The target is Ribonuclease P/MRP protein subunit POP5 from Pentapetalae.

Target sequence: MVGFKNSYMVMEVLLDPNKEISGDDPIVVTQFNISKAIKDGILVNFGECGLASSLGSFQVKYVNPITKLCVMRASRDEYQKIWSSISMVRSIGNCPVLFNLLDLSGKFFKYEAKLACS

Starting nanobody, numbered sequentially along the chain: QVQLVESGGGLVQPGGRLRLSCAASGFTSGILFTQWYRQSPGTERELVAAIIRSIGRRDYGDSVKGRFTISRDNAKTTVYLEMNSLKPEDTATYYCSAFYYDDMYWGRGTQVTVSS

Predicted complex (target, then binder):
């Protein structure tokens, strides 16, 4: 096998703007909580086989609970399934959230590449 | 593989300004984002600013919003932190960090001291 192709999704976690979060709310944006929420979503959306096929490639690589920046890795072949599950997550614990994709890094042979010029 | 070198720290009076630089070398094309953190003795590191390489999105910590600006050069090998209206509470060691592929890399830091 020559060259693993991974996609890195740089995202932010958005909190529900209609639900004012006080300064004493517990920190729910953590690597563990995000990973669990996404895996649960994959299970719901694609069943146990879909989750099992994703586990080898999907990892949450970075979470900043203050900025809400997240980086997630998935193989090129699993990217679309994983992103669709992420986009459907509506809460982490009791906290309503949404994921907003900021950047997609890696190689995507099937997408129309609208690459930003450097 | 990726090395980060901070520069530009120093002693400055309250209300002054400084510009920090973070020079990246090695395989820099894989950097997803760069951040500035700061740490005073006895405290945890505090996020100061972040810039996402591909889209230029910039985020700031609440304590510096409106006073500090993160930016990058056209070659995207150097990231800057422009610090204005400096206060004694901005005194800290400032660290540059970059997320490169699967790992977070850190510089050694540069000291900023705001004092009369």
């Amino acid at each position: 096998m020559v060259g693993f192709k991974n996609s890195y999704m740089v995202m932010e976690v958005l909190l529900d703007p209609n639900k004012e979060i006080s300064g004493d709310d517990p920190i729910v944006v953590t690597q563990f909580n995000i990973s669990k929420a996404i895996k649960d979503g994959i299970l719901v959306n694609f069943g146990e086989c879909g989750l099992a096929s994703s586990l080898g490639s999907f990892q949450v690589k970075y979470v900043n609970p203050i900025t809400k920046l997240c980086v997630m890795r998935a193989s090129r072949d699993e990217y679309q399934k994983i992103w669709s599950s992420i986009s459907m997550v509506r809460s982490i614990g009791n906290c309503p959230v949404l994921f907003n994709l900021l950047d997609l890094s890696g190689k995507f042979f099937k997408y129309e590449a609208k690459l930003a010029c450097s | 593989q990726v090395q980060l070198v901070e520069s530009g720290g120093g002693l400055v009076q309250p209300g002054g300004r400084l510009r920090l630089s973070c020079a990246a070398s090695g395989f820099t094309s894989g950097i997803l984002f760069t951040q500035w953190y700061r740490q005073s003795p006895g405290t945890e590191r505090e996020l100061v600013a972040a810039i996402i390489r591909s889209i230029g999105r910039r985020d700031y910590g609440d304590s510096v919003k409106g006073r500090f600006t993160i930016s990058r050069d056209n070659a995207k090998t150097t990231v800057y932190l422009e610090m204005n209206s400096l206060k004694p509470e901005d005194t800290a060691t400032y660290y540059c960090s970059a997320f490169y592929y699967d790992d977070m890399y850190w510089g050694r830091g540069t000291q900023v001291t705001v004092s009369s």

All structures and outcomes here come from computational prediction, not measurement, and real binding may differ.

## Candidate 1

The binder receives L32W + S54D + D59A + Y101H. L32 in CDR1 rests against target Y8. In CDR2, S54 hydrogen-bonds to target D103 and D59 grazes target L69, while Y101 in CDR3 brushes target Y8.

The candidate comes out behind the starting design in the prediction and has no reliable pose. An aspartate facing target D103 may be repelled, though the combination hides which mutation matters.

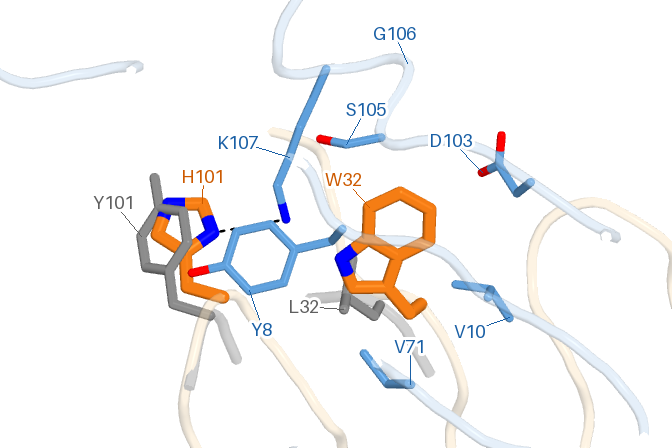
L32W and Y101H near target Y8, V10 and V71, with old side chains gray, new ones orange and target residues blue. Throughout, dashed lines are the polar contacts of just the one model drawn; a bond that most other predictions lack is treated as absent in the text.

## Candidate 2

Y101E alone replaces the CDR3 tyrosine at the fringe of target Y8.

Predicted affinity rises, making this the current lead. E101 has no consistent contact, but binder A50 now meets target Y62, and binder D59 hydrogen-bonds to that tyrosine and lies against target N64. The benefit may be indirect, with the binder settling differently without the ring.

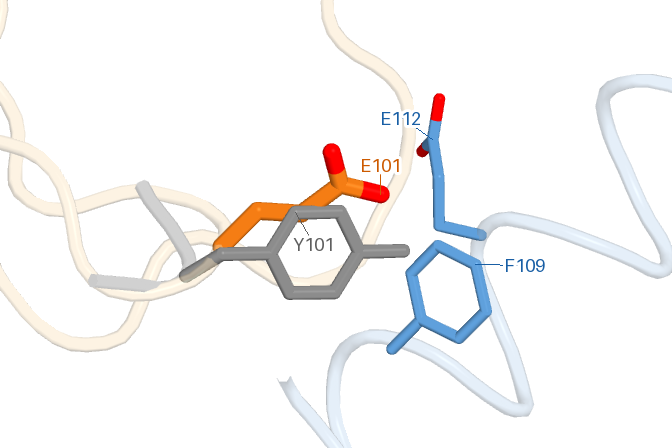
Y101E with target F109 and E112, the old binder overlaid on the new pose.

## Candidate 3

I52H changes a CDR2 residue nestled among target V10, Y62 and L69.

The mutation is predicted to be harmful, and the binder cannot be placed with confidence. A flat, polar imidazole probably suits this hydrophobic strand surface less well than an aliphatic side chain.

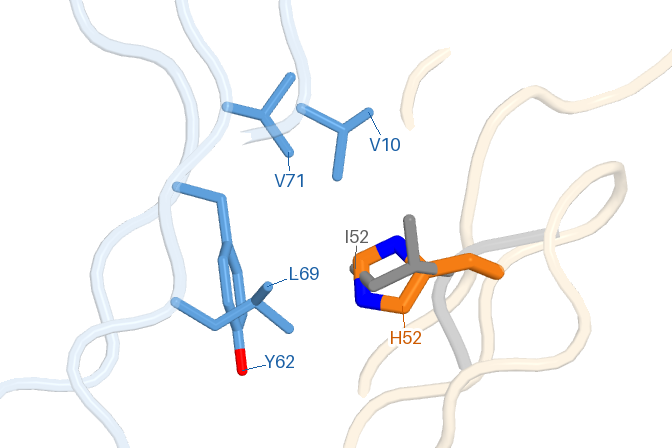
I52H among target V10, Y62, L69 and V71, the variant overlaid on the earlier pose.

## Candidate 4

I52L + I55V alters CDR2 while keeping both positions aliphatic. I52 touches target V10, Y62 and L69, and I55 touches target V10, L102 and D103.

The pair is predicted to bind more tightly and joins the current lead. The pose shifts: L52 lies against target L69 and L102, and V55 only skims the latter. Binder L32 gains target V10, F33 gains L69, and Q35 hydrogen-bonds to Y62. The binder's A50 and D59 lose their links to target Y62, and its R57 leaves target L69. Reshaping CDR2 may let CDR1 sit better, but neither mutation can be credited alone.

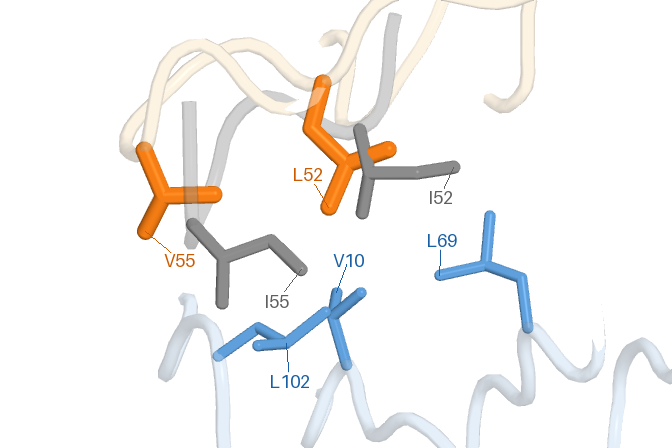
I52L and I55V beside target V10, L69 and L102, the old binder overlaid on the new pose.

## Candidate 5

Next is F33L + L52S. F33 in CDR1 covers target Y62, L69 and V71, and L52 meets target L69 and L102.

Predicted affinity falls sharply, and no dependable pose emerges. Both replacements are smaller and serine is polar, so together they likely leave the hydrophobic patch poorly covered.

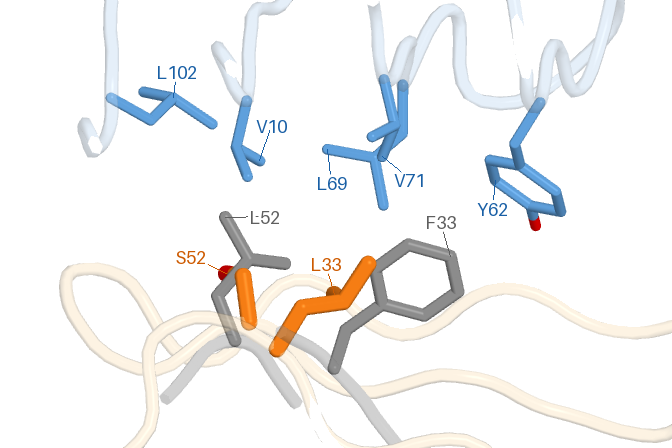
F33L and L52S with target V10, Y62, L69, V71 and L102.

## Candidate 6

S54R + G56P falls within CDR2. S54 touches and hydrogen-bonds to target D103, while G56 has no regular contact.

This candidate comes out ahead in the prediction and becomes the current lead. R54 forms a salt bridge with target D103 and a hydrogen bond to the backbone of target L104, while P56 stays clear of the target. Binder L47 gains target I66, although F33 loses target L69 and R53 gives up its own salt bridge to D103. Arginine plausibly suits the acidic site and proline may stiffen the loop, but their contributions are not separated.

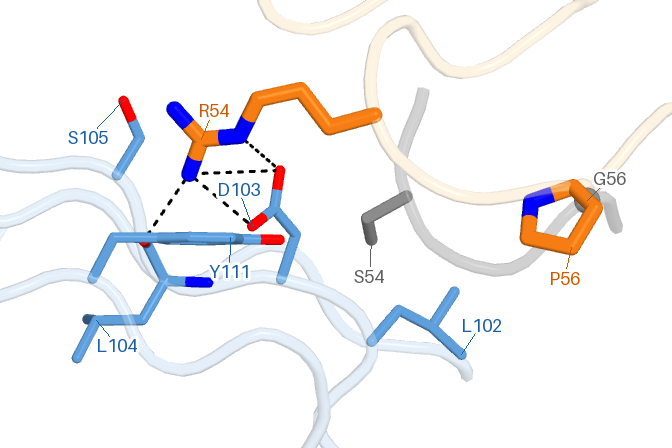
S54R and G56P near target L102, D103, L104 and S105.

## Candidate 7

D59R reverses the charge of a CDR2 residue resting on target T67.

The result is a poorer predicted binder. R59 makes a salt bridge with target E12, hydrogen-bonds to the T67 backbone and touches T67 and L69. However, binder R57 loses its own bond to that backbone, and binder L47 leaves target I66. The new arginine appears to compete for partners that R57 already serves, so added contacts need not be a net gain.

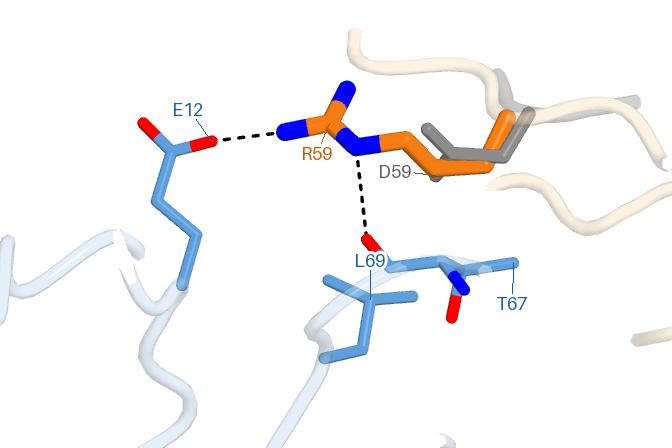
D59R beside target E12, T67 and L69.

## Candidate 8

R57K + D102W changes charged residues in CDR2 and CDR3. R57 pairs with target E12 and hydrogen-bonds to the T67 backbone. Binder D102 hydrogen-bonds to target Y8 and forms salt bridges with target K61 and R73.

The candidate is predicted to bind much more weakly, with no trustworthy pose. Tryptophan cannot replace those salt bridges, and lysine keeps the charge but lacks arginine's spread of hydrogen-bond donors. Either could contribute.

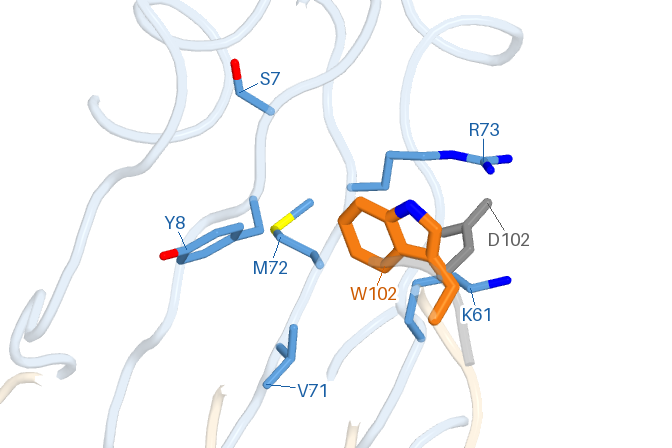
D102W near target Y8, K61 and R73.

## Candidate 9

The mutations are L32I + L52I + R57I + F99Y. L32 contacts target V10 and V71, L52 contacts target V10, L69 and L102, and R57 bridges target E12 and T67. F99 in CDR3 lies across target K61, Y62 and V71.

This set lands far behind the current lead in the prediction, and its placement is uncertain. R57I is the most drastic change chemically, removing the charge that pairs with E12, but the subtler changes in shape may also count.

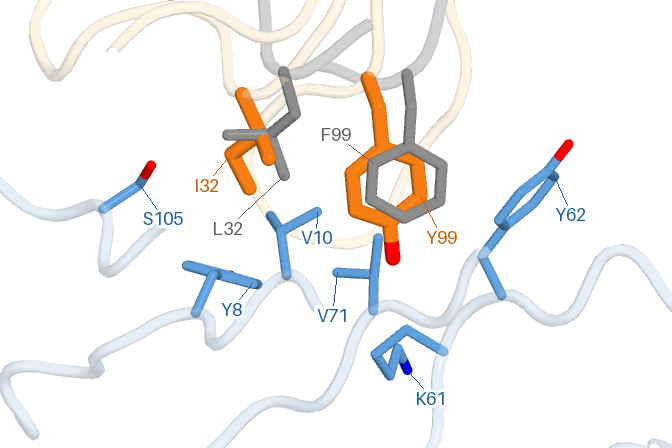
F99Y and L32I with target Y8, V10, K61, Y62 and V71.

## Candidate 10

L32S + D102K replaces the leucine on target V10 and V71 and the aspartate held by target Y8, K61 and R73.

A large drop in predicted affinity follows, without a convincing pose. Serine offers little hydrophobic surface, and lysine would bring positive charge to an already basic site, so both are plausible causes.

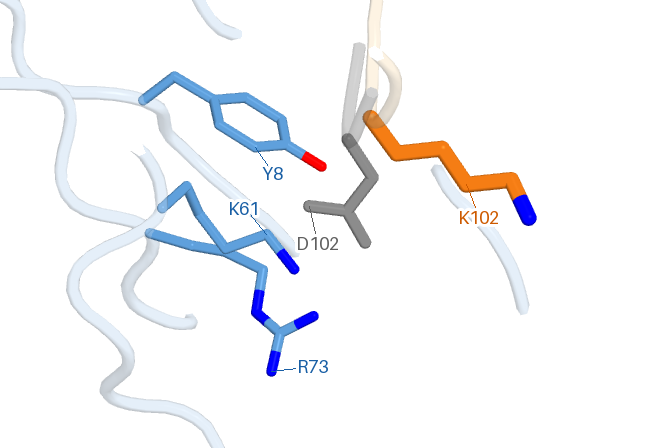
D102K facing target Y8, K61 and R73, the variant overlaid on the earlier pose.

## Candidate 11

T34M + R58I + Y100R + M104E spans all three CDRs. Only binder M104 keeps steady contact with the target, at Y62.

The combination is predicted to be helpful and is carried forward as the current lead. E104 merely grazes target Y62, and M34, I58 and R100 make no lasting contact. The contacts do not explain the gain.

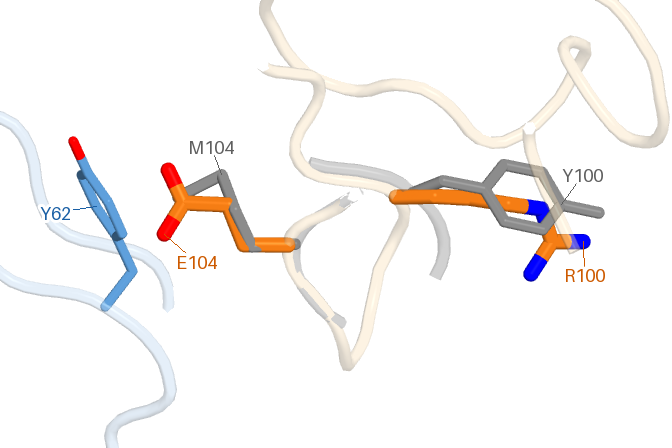
M104E and Y100R, with target Y62.

## Candidate 12

D59N + D102L neutralizes two binder aspartates. D59 sits on target T67, and D102 engages target Y8, K61 and R73.

The prediction puts this candidate well behind. N59 stays on T67 and adds a hydrogen bond to its backbone, whereas binder L102 touches only target Y8. Losing the salt bridges and the Y8 hydrogen bond is the likelier cause, though D59N may share in it.

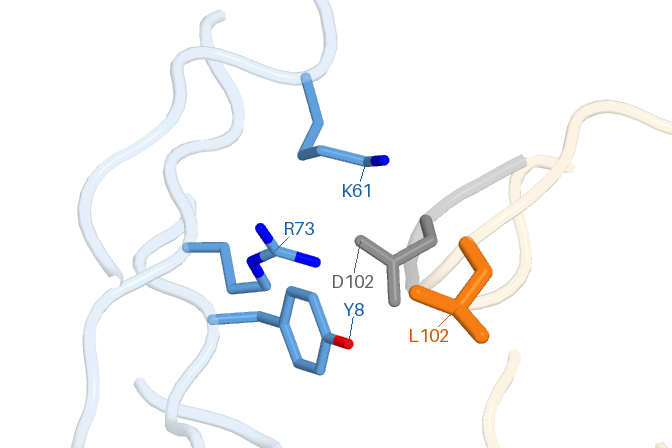
D102L beside target Y8, K61 and R73.

## Candidate 13

In D59Q + F99E, the outgoing aspartate touches target T67 and the outgoing phenylalanine spans target K61, Y62 and V71.

Predicted affinity falls steeply. Q59 still meets T67, but E99 keeps only Y62 and forms no salt bridge with K61. Binder R57 loses its bond to the T67 backbone, while binder E101 gains one to target S105. Position 99 seems to need hydrophobic bulk more than charge, although the mutations are not tested apart.

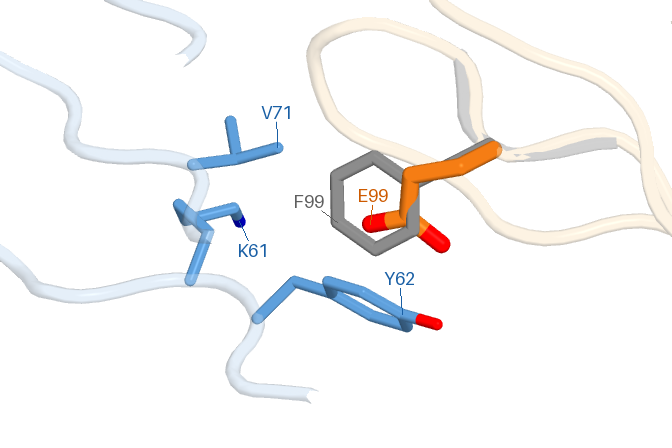
F99E with target K61, Y62 and V71.

## Candidate 14

F33L + L52S + D59Y + F99L runs across the interface. Both phenylalanines cover target Y62 and V71, with F99 also reaching K61. L52 contacts target L69 and L102, and D59 contacts T67.

This is a much poorer predicted binder. L33 trades V71 for L69, L99 loses K61, and S52 has no steady partner. Y59 touches T67 and L69 and hydrogen-bonds to target E12. Binder R53 and E101 pick up target D103 and S105 respectively, but binder R57 loses the T67 backbone and binder D102 loses target R73. The new polar contacts apparently cannot offset thinner hydrophobic packing and these broken links.

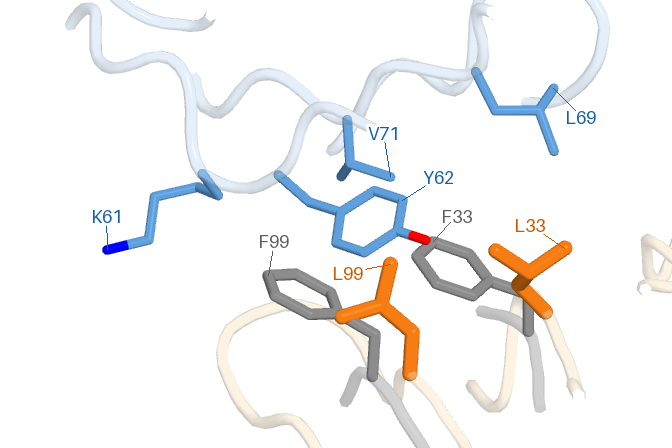
F99L and F33L against target K61, Y62, L69 and V71.

## Candidate 15

L32I + F33H + R54V + R57K alters CDR1 and CDR2. L32 and F33 together cover target V10, Y62 and V71. R54 pairs with target D103, and R57 with target E12 and the T67 backbone.

Binding is predicted to be far weaker, and the pose is unresolved. Valine cannot form a salt bridge and histidine brings polarity to a hydrophobic patch, but no single cause is isolated.

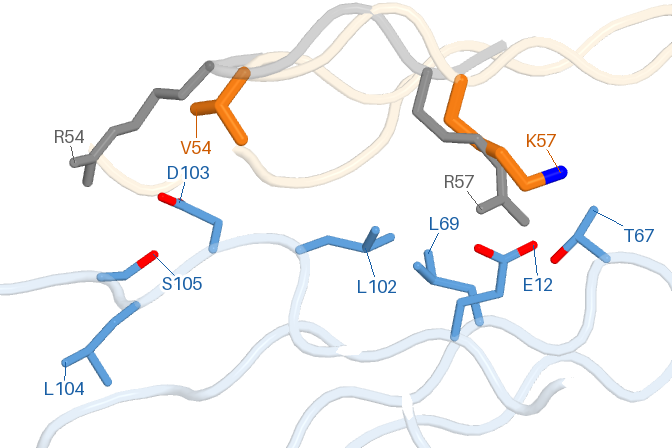
R57K and R54V near target E12, T67, D103 and L104.

## Candidate 16

D102Y alone replaces the CDR3 aspartate that hydrogen-bonds to target Y8 and pairs with target K61 and R73.

The mutation is predicted to be very harmful. Y102 still lies against Y8 but loses the hydrogen bond and both salt bridges, while binder E101 gains a hydrogen bond to target S105. This isolated change suggests that the carboxylate is central, consistent with the large predicted losses in candidates carrying tryptophan, lysine or leucine here.

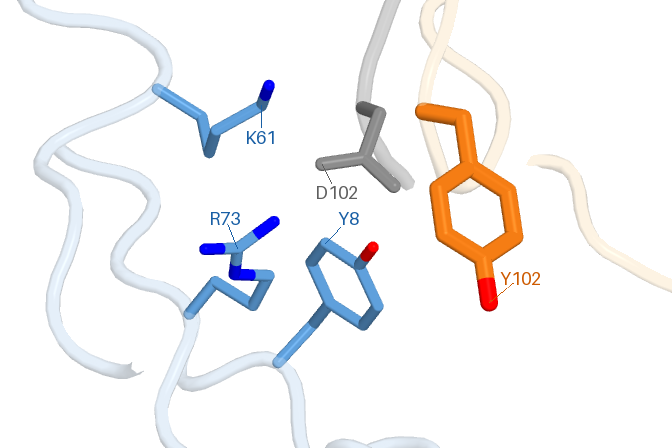
D102Y beside target Y8, K61 and R73.

## Candidate 17

The binder receives L32Y + L52N + F99R + E104D. L32 touches target V10 and V71, L52 touches target L69 and L102, and F99 touches target K61, Y62 and V71. Binder E104 only brushes Y62.

It comes out far behind in the prediction, with no credible pose. More polar side chains probably disrupt the hydrophobic center, and R99 may also be repelled by target K61.

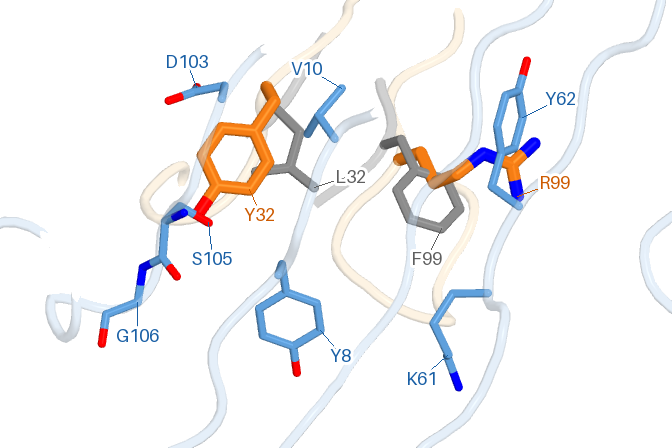
F99R and L32Y near target Y8, V10, K61 and Y62, the variant overlaid on the earlier pose.

## The resulting design

The best design is candidate 11, carrying T34M + I52L + S54R + I55V + G56P + R58I + Y100R + Y101E + M104E. It is a far better predicted binder than the starting nanobody, with moderate confidence in the modelled interface.

Final sequence: QVQLVESGGGLVQPGGRLRLSCAASGFTSGILFMQWYRQSPGTERELVAAILRRVPRIDYGDSVKGRFTISRDNAKTTVYLEMNSLKPEDTATYYCSAFREDDEYWGRGTQVTVSS

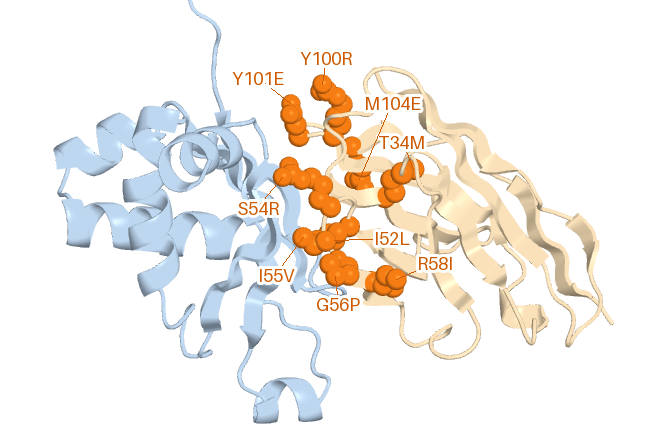
The whole final complex, with the target pale blue, the binder pale orange and side chains that differ from the start as orange spheres.

## What the predictions favor

The predictions favor a hydrophobic center over the target's strands at V10, Y62, L69, V71 and L102. The binder supplies it with aliphatic L32 and L52 and aromatic F33 and F99. Polar or smaller replacements fare poorly, although only I52H is tested alone.

Around that center, they favor matched charges. The clearest case is binder D102 against target K61, R73 and Y8. Arginines at binder positions 54 and 57 suit target D103 and E12 respectively, though that evidence comes from combined mutations. Binder Q35 and framework Y37 add hydrogen bonds to target Y62 and N64, and framework L47 rests on the target's I66–T67 loop, but none of these is varied.

The predicted gains come from remodelling CDR2 and from peripheral changes such as Y101E, whose glutamate finally lies against target Y8. The predictions argue against removing the acid at binder position 102, thinning the hydrophobic center, or exchanging binder D59 for an arginine that competes with R57.